Designing a minibinder against a ferric uptake regulation protein

The target was the ferric uptake regulation protein of Hydrogenophilus, from a family of bacterial metal-sensing transcription regulators.

Target sequence: MPQDPIAQTLARYGRVTAARWWALAILREAKQPLTPDELFAATTAATPKAPDRVTVYRALDWLVAKGLVRRIAASDRAARFEVASNNPAHAHFLCTTCGRTWCLPPHPTPWPPLPDGFVPREAELVIRGQCAHCH

The site combined a helical face carrying W21, W22, A25, I26 and E29 with a stretch from A42 to K49, where another helix ran into a loop. Target residues Q3 to I6 also bordered it.

The binder was a helical protein of 74 residues that initially could not be placed reliably on the target.

Starting sequence: MSKALRDAERLIELMEREGLKDQEEGTKRAMEKLPGISILGLAEMFRRAREYAKKNGVSFLEALRAVLEEEKRA

The predicted pose of the binder on its target:
């Protein structure tokens, strides 16, 4: 009986590699969205068989392509990544000074009128500004 | 006692209970069984434990226990 929910999730979408497994595992437990460099550093510390940087970045791209991870809209800093949620009303605050992001509580967000035949899949609200420590 | 120290204790207890000595097996099991455990919070202790295990020829579990005891006494 498989008792590894990360491996079970990955296997639905393709080959279970160490880089994919660790990237998803770390992102699932992270309290904030991570940059690729932060993900690489955490992976390198967490496993004796750490994948190299390119392999981690490729795993991250694969996770985004499969819808398991979301890329949060980038500012002039490195993009951040988090586990994709089925919650369509999600929001983030991005501090443009320190680059940190926060997950905000769910809120009702009305869809704007869409052209006929358009099928929305998700929406994202990003609020950019300065956090309490940077203003 | 810091969360990292508590998480290390929880991981050690799990690994001892299940007879796991390897980091990868123990960490995967902990993510399945230990709610709220933070792998990111343990990353530095893991690195030190791997170095200790290599230097002293002991299992990761033994090394992690030794590193935890050092952290508690520092």
């Amino acid at each position: 009986m498989p008792q590894d929910p990360i491996a079970q999730t990955l296997a639905r979408y393709g080959r279970v590699t160490a880089a994919r497994w660790w990237a998803l595992a770390i992102l699932r437990e992270a309290k904030q969205p991570l940059t690729p460099d932060e993900l690489f550093a955490a992976t390198t510390a967490a496993t004796p068989k750490a994948p190299d940087r390119v392999t981690v970045y490729r795993a991250l791209d694969w996770l985004v392509a499969k819808g398991l991870v979301r890329r949060i809209a980038a500012s002039d800093r490195a993009a951040r990544f988090e586990v994709a949620s089925n919650n369509p009303a999600h929001a983030h605050f991005l501090c443009t000074t320190c680059g940190r992001t926060w997950c905000l509580p769910p809120h009702p967000t009305p869809w704007p009128p869409l052209p006929d035949g358009f099928v929305p899949r998700e929406a994202e609200l990003v609020i950019r500004g300065q956090c309490a420590h940077c203003h | 006692m810091s969360k990292a120290l508590r998480d290390a204790e929880r991981l050690i207890e799990l690994m001892e209970r299940e007879g796991l000595k390897d980091q990868e097996e123990g960490t995967k099991r902990a993510m399945e069984k230990l709610p709220g455990i933070s792998i990111l919070g343990l990353a530095e202790m893991f690195r030190r434990a791997r170095e200790y295990a290599k230097k002293n020829g002991v299992s990761f579990l033994e090394a992690l226990r030794a590193v935890l005891e050092e952290e508690k006494r520092a």

All structures and outcomes here were computed, and none was checked by experiment. Every edit was made to the binder, and each design was built on and compared with the best so far, the incumbent.

1. With I39->R and F46->L installed, the design was predicted to be an inferior binder. One edit put a charge in the loop before helix 3, and the other removed an aromatic ring from that helix. Neither version docked convincingly, so no contact explained the loss.

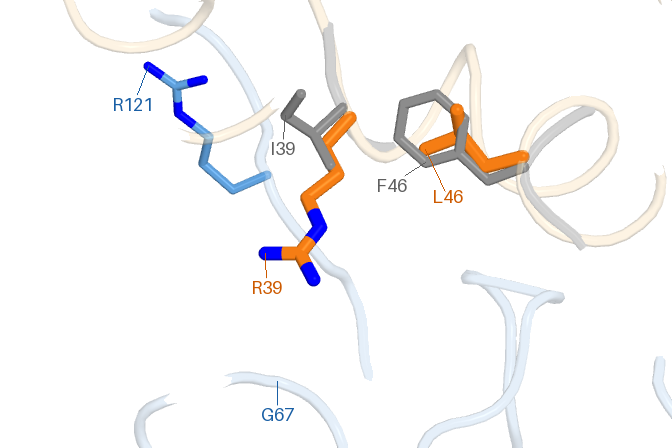
I39->R and F46->L near target G67 and R121, with the old binder laid onto the new pose, old side chains gray, new ones orange and target residues blue. Dashes in these pictures mark polar contacts in a single prediction; the discussion ignores those that don't recur across predictions.

2. For E32->A and L34->Y, the computed binding verdict was favorable, and this design became the incumbent. The binder now took a defined position, with its helix 2 against target W22 and T47. Neither A32 in that helix nor Y34 in the following loop held a steady target contact, so the benefit was probably indirect and could not be assigned to either edit.

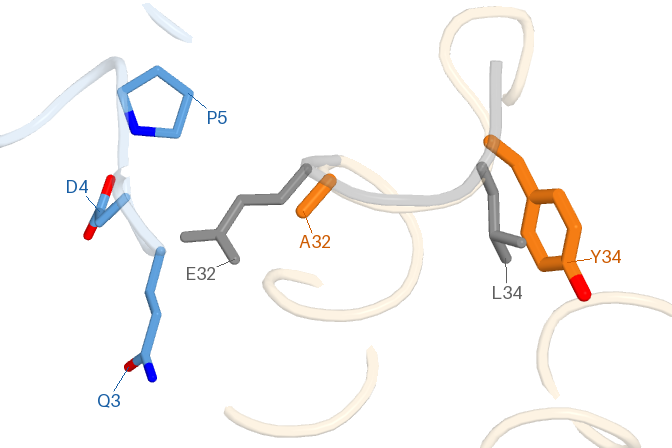
E32->A and L34->Y with target Q3, D4 and P5.

3. Grafting E24->T, T27->L and F46->I onto the incumbent loosened its predicted grip. In binder helix 2, E24 and T27 had rested against target W22, and E24 had hydrogen-bonded to target T47. Binder F46 had covered target A45 and A46. With all three changed, the placement became uncertain, and no single edit could be blamed.

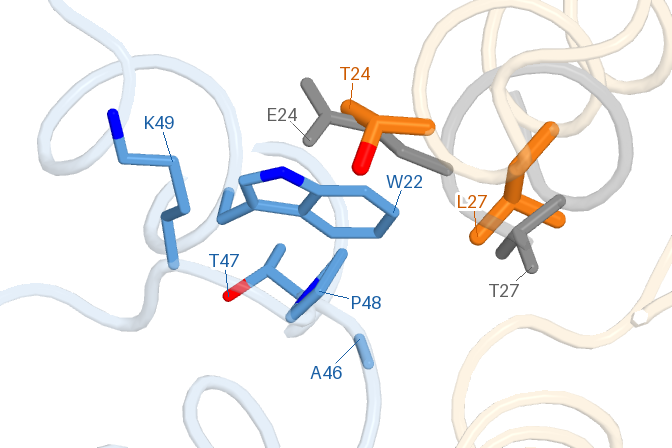
E24->T and T27->L with target W22 and A46 to K49.

4. With L40->R installed, the design was modelled as an equivalent binder and was not kept. The loop leucine had touched target L34 and A42. Arginine retained both, presumably through its aliphatic stem, and added packing against target I26 and a backbone hydrogen bond to target E29. Binder R50 meanwhile lost its contact with target A45.

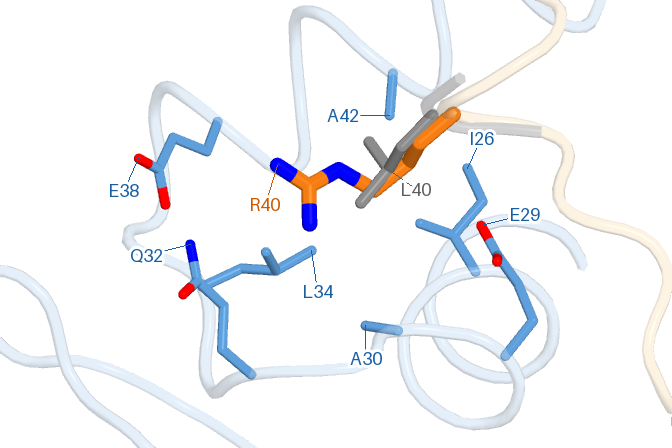
L40->R among target I26, E29, L34 and A42.

5. For M31->I, the predicted verdict was neutral, and methionine stayed. This helix 2 position exchanged a contact with target A25 for one with W21, while binder R50 again left target A45. One hydrophobic contact apparently stood in for another.

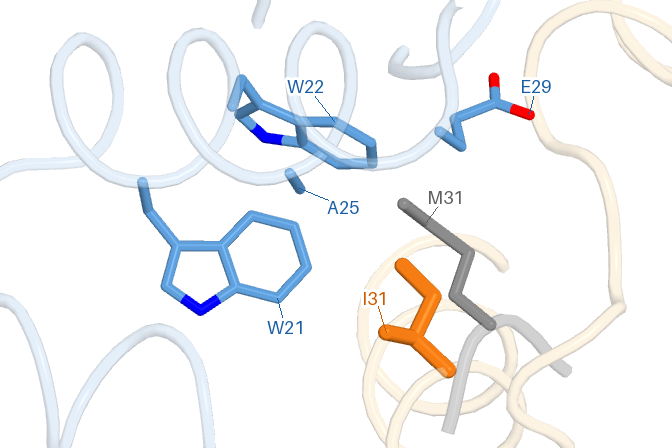
M31->I beside target W21, W22, A25 and E29.

6. Grafting E24->D onto the incumbent improved its modelled grip, and the edit was carried forward. The shorter acid kept the hydrogen bond to target T47 but no longer lay against W22. Binder D22 gained a salt bridge to target K49, and binder A32 and A43 reached target Q3 and A45, respectively. Binder T27 eased away from target W22, and R50 stopped packing against target A45. Removing one methylene seemed to let the binder settle differently around the same polar anchor.

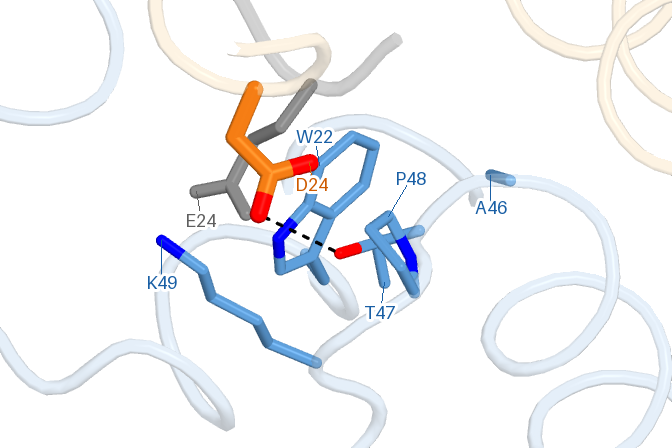
E24->D with target W22, T47 and K49.

7. With T27->N installed, the design was predicted to be a far inferior binder. Threonine, in helix 2, had only grazed target W22, yet with the more polar asparagine the binder had no reliable placement. So slight a contact did not explain so large a loss.

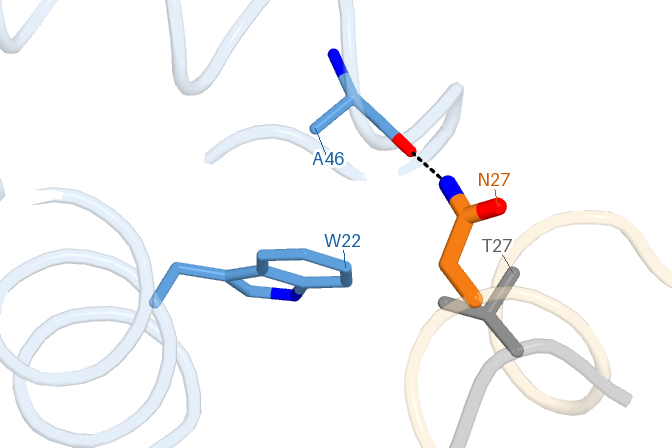
T27->N beside target W22 and A46.

8. For F46->N, the computed verdict was neutral, leaving the incumbent in place. The helix 3 ring had leaned on target A46, whereas asparagine found no lasting partner, and binder Q23 lost target P48. In the binder's loop, I39 gained packing against target A25 and I26, and L40 against I26, which may have compensated.

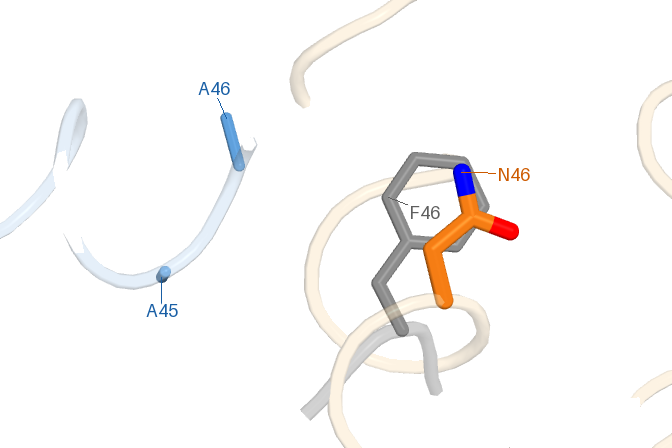
F46->N near target A45 and A46.

9. Adding T27->N and K54->E greatly loosened the incumbent's predicted grip. Binder K54, in helix 3, had made no steady target contact, and T27 only a marginal one with target W22. The docking became uncertain, as it had with T27->N alone, so the charge reversal was not needed to account for the loss.

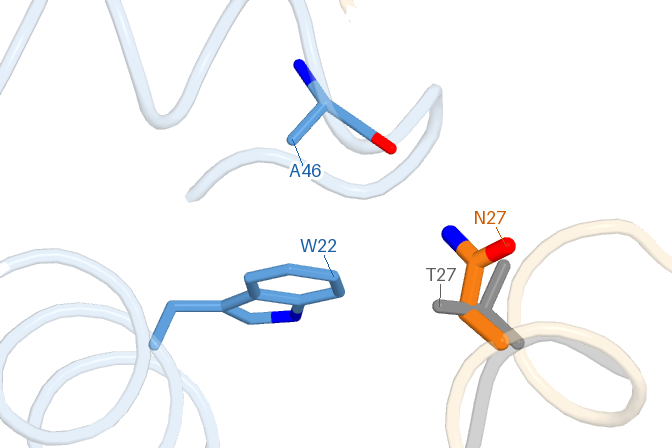
T27->N with target W22 and A46.

10. With R47->Y installed, the design was expected to bind about equally well, and arginine was retained. Both side chains merely brushed target A45 from helix 3. Trading a charge for an aromatic ring probably mattered little because the position was peripheral.

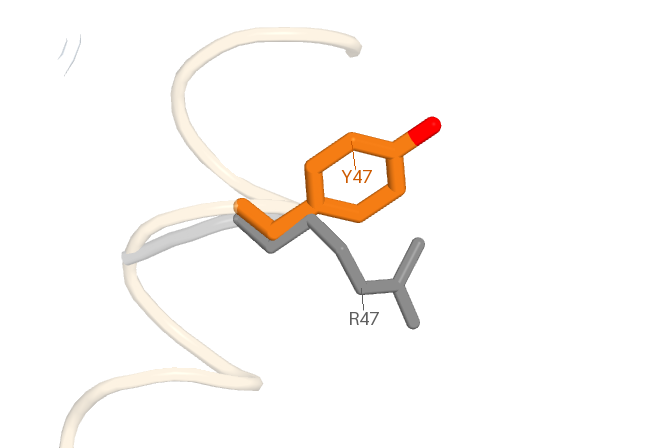
R47->Y, with no target residue close enough to draw.

11. For D24->E, L40->I and R47->K, the predicted verdict was unfavorable. Binder I40 kept leucine's backbone hydrogen bond to target E29 and its packing against E29 and A30, adding I26, while K47 still only skimmed target A45. Binder E24 held target T47 and returned to W22, but the salt bridge from binder D22 and the packing of binder A32 and A43 disappeared. That undid the gains of design 6, making the longer acid the likeliest cause, though it was not isolated here.

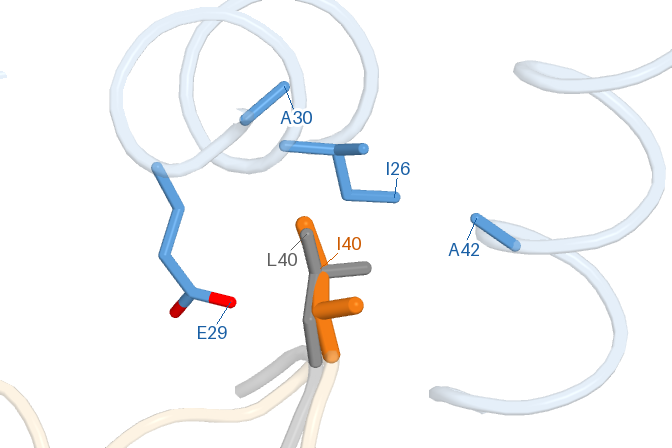
L40->I among target I26, E29, A30 and A42.

12. Grafting A4->R and T27->N onto the incumbent loosened its computed grip. Binder N27 hydrogen-bonded to the backbone of target A46, and binder K28 and L40 gained target W22 and I26, respectively. However, binder A32, A43 and F46 lost their packing against target Q3, A45 and A46. The setback was smaller than with T27->N alone, suggesting indirect help from R4, which sat in helix 1 without a steady target partner.

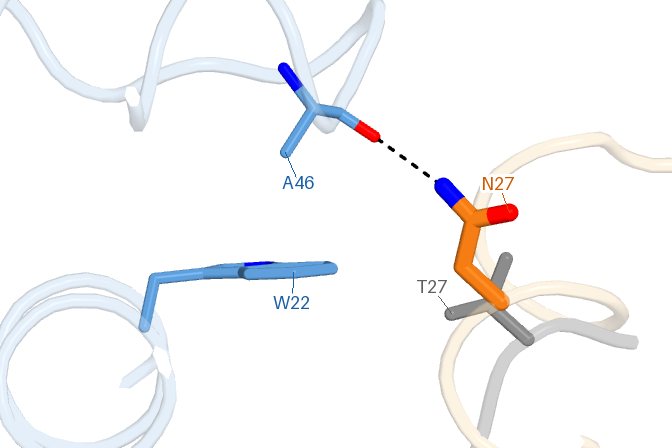
T27->N alongside target W22 and A46.

13. With M31->W, S38->H and R50->T installed, the design was modelled as a much poorer binder. Binder M31 had touched target W21, and S38 in the loop had hydrogen-bonded to target E29. From helix 3, R50 had reached the backbone of target T44 and A45 and lain against P48. No dependable pose remained. The larger rings may have crowded the interface, and threonine lacked arginine's reach, but these effects could not be separated.

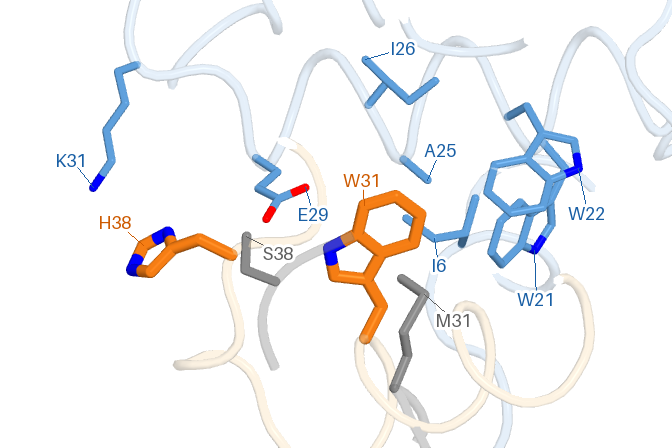
M31->W and S38->H with target W21, W22, A25, I26 and E29.

14. For D22->P, the computed verdict was strongly unfavorable. The aspartate, in the loop leading into helix 2, had formed the salt bridge to target K49, and the proline variant could not be placed with confidence. Proline both removed the charge and constrained the backbone, and either change could have disturbed the neighboring contacts of binder Q23 and D24.

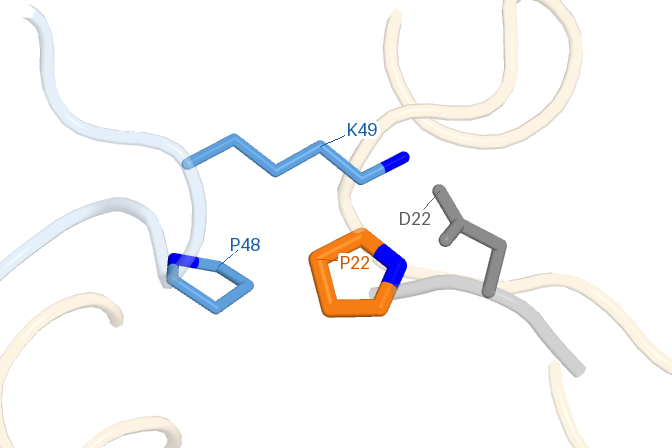
D22->P near target P48 and K49, with the variant laid onto the earlier design's pose.

15. Introducing M31->Y, A43->F and R50->F sharply weakened the predicted grip. Aromatic rings replaced the methionine against target W21, the small helix 3 alanine against target A45, and the arginine bonded to the target backbone. The binder lost its defined position. Phenylalanine could not supply arginine's hydrogen bonds, although added bulk at either other position might also have been responsible.

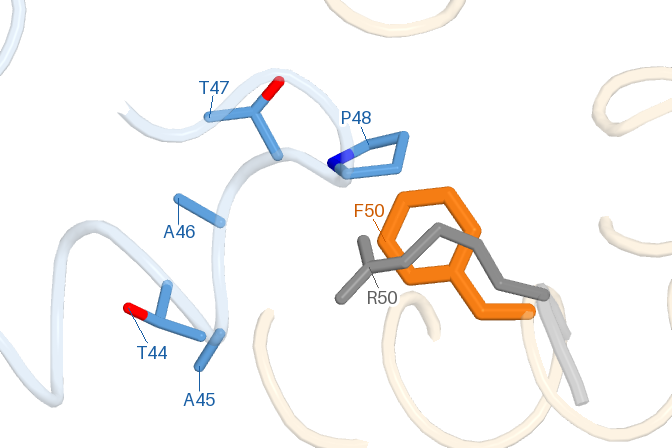
R50->F beside target T44 to P48.

16. With Q23->L and A43->E installed, the design was predicted to be a far inferior binder. Q23, at the start of helix 2, had hydrogen-bonded to the backbone of target A46 and rested on P48. Leucine had no side-chain donor, and glutamate put a charge where binder A43 had met target A45. Either could explain why the docking became unreliable.

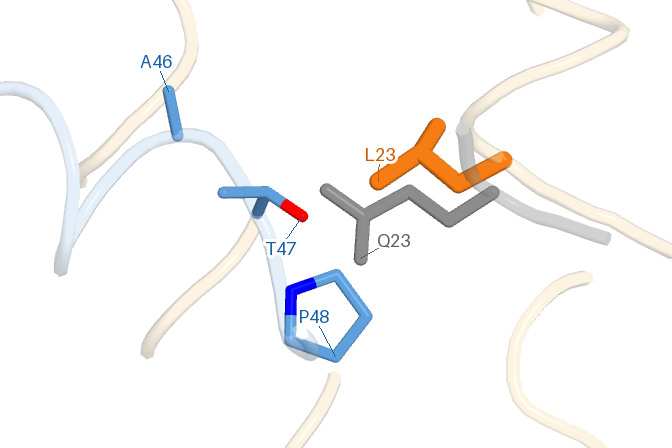
Q23->L near target A46, T47 and P48, with the variant laid onto the earlier design's pose.

17. For K28->E, M31->I and S38->Y, the modelled verdict was strongly unfavorable. Binder K28 and M31 had both lain against target W21, and S38 had bonded to target E29. The variant found no convincing position. Since M31->I had been tolerated in an earlier incumbent, suspicion fell more on the charge reversal in helix 2 or the bulky replacement for serine.

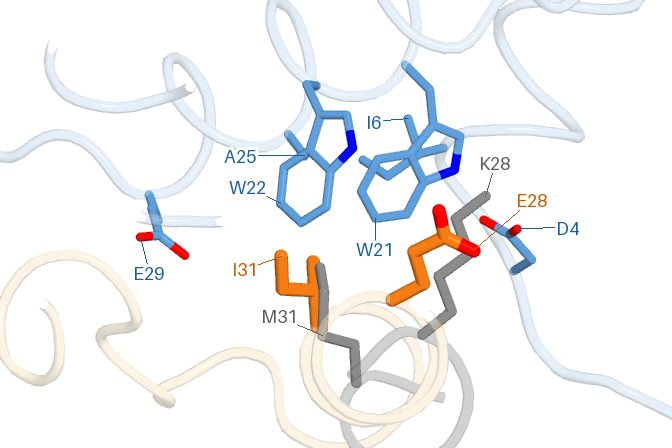
M31->I and K28->E with target D4, W21, W22 and A25.

18. Grafting A4->R, T27->N and R29->T onto the incumbent greatly improved its predicted grip, and all three were carried forward. Binder N27 now both nestled against target W22 and hydrogen-bonded to the A46 backbone. Binder Q23 gained a bond to the backbone of target A45 and packing against A46, while binder D24 met target K49. The salt bridge from binder D22 was lost, as were the contacts of M31 with target W21 and A32 with target Q3. Only R29->T distinguished this design from design 12, so it made the difference in this background. Neither residue at that helix 2 position touched the target steadily, which suggested an indirect effect on how the helix sat.

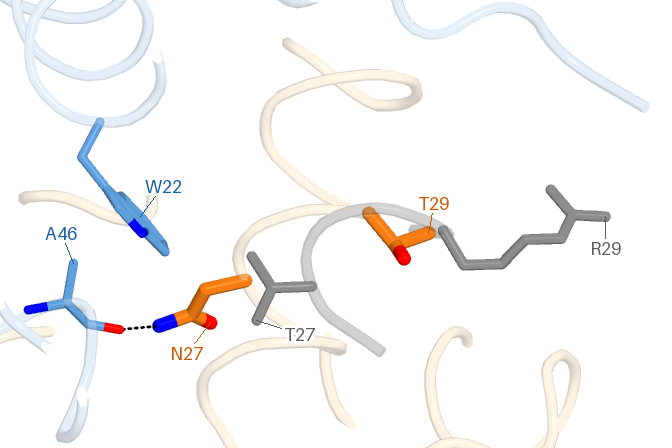
T27->N and R29->T with target W22 and A46.

19. With N27->V installed, the design was computed to be a far inferior binder. Valine could not make the side-chain hydrogen bond to target A46 and scarcely reached W22. Binder Q23 and D24 lost their newly gained contacts, while the older ones of D22, M31 and A32 returned. The asparagine amide therefore appeared to hold the improved arrangement together, even though it had been harmful when introduced alone.

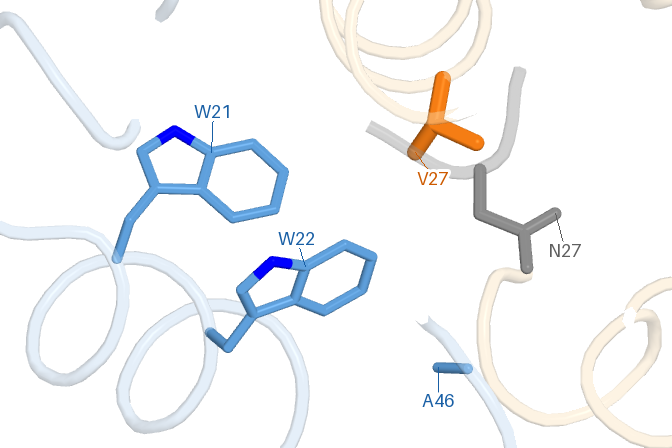
N27->V with target W21, W22 and A46.

The overall best was design 18, predicted to bind far better than the start and with a confidently modelled interface. It carried A4->R, E24->D, T27->N, R29->T, E32->A and L34->Y.

Final sequence: MSKRLRDAERLIELMEREGLKDQDEGNKTAMAKYPGISILGLAEMFRRAREYAKKNGVSFLEALRAVLEEEKRA

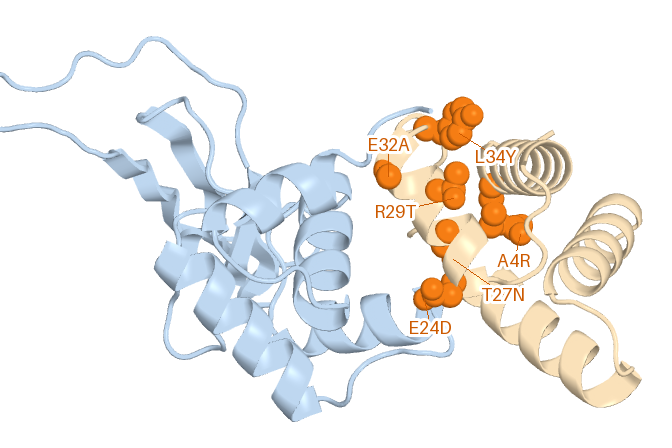
The final complex, with the target pale blue, the binder pale orange and side chains that differ from the start as orange spheres.

Against this target, the predictions favored polar side chains that could hydrogen-bond to the stretch where the helix ended, largely through its backbone. Binder Q23 bonded to the backbone of target A45 and A46, N27 to that of A46, and R50 to that of T44 and T47, while D24 also bonded to target T47. Single edits supported aspartate over glutamate at binder position 24 and asparagine over valine at 27, though asparagine paid off only alongside R4 and T29. The case for glutamine at 23 and arginine at 50 rested on their contacts and on combined edits.

On the target's neighboring helix, the favored design used flexible, nonaromatic packing. Binder K28 lay against target W21 and W22, M31 against target W22, A25, I26 and E29, and L40 against target I26, E29 and A30. Target E29 was also held by the small, polar binder S38 and the backbone of I39 and L40, while binder A32 touched target D4. Single edits at binder positions 31, 40, 46 and 47 were tolerated without gain.

The predictions disfavored proline at binder position 22 and valine at 27. With less certainty about the individual edits, they also disfavored combinations that put bulky rings at 31, 38 or 43, placed acids at 28 or 43, or removed the long hydrogen-bond donors at 23 and 50.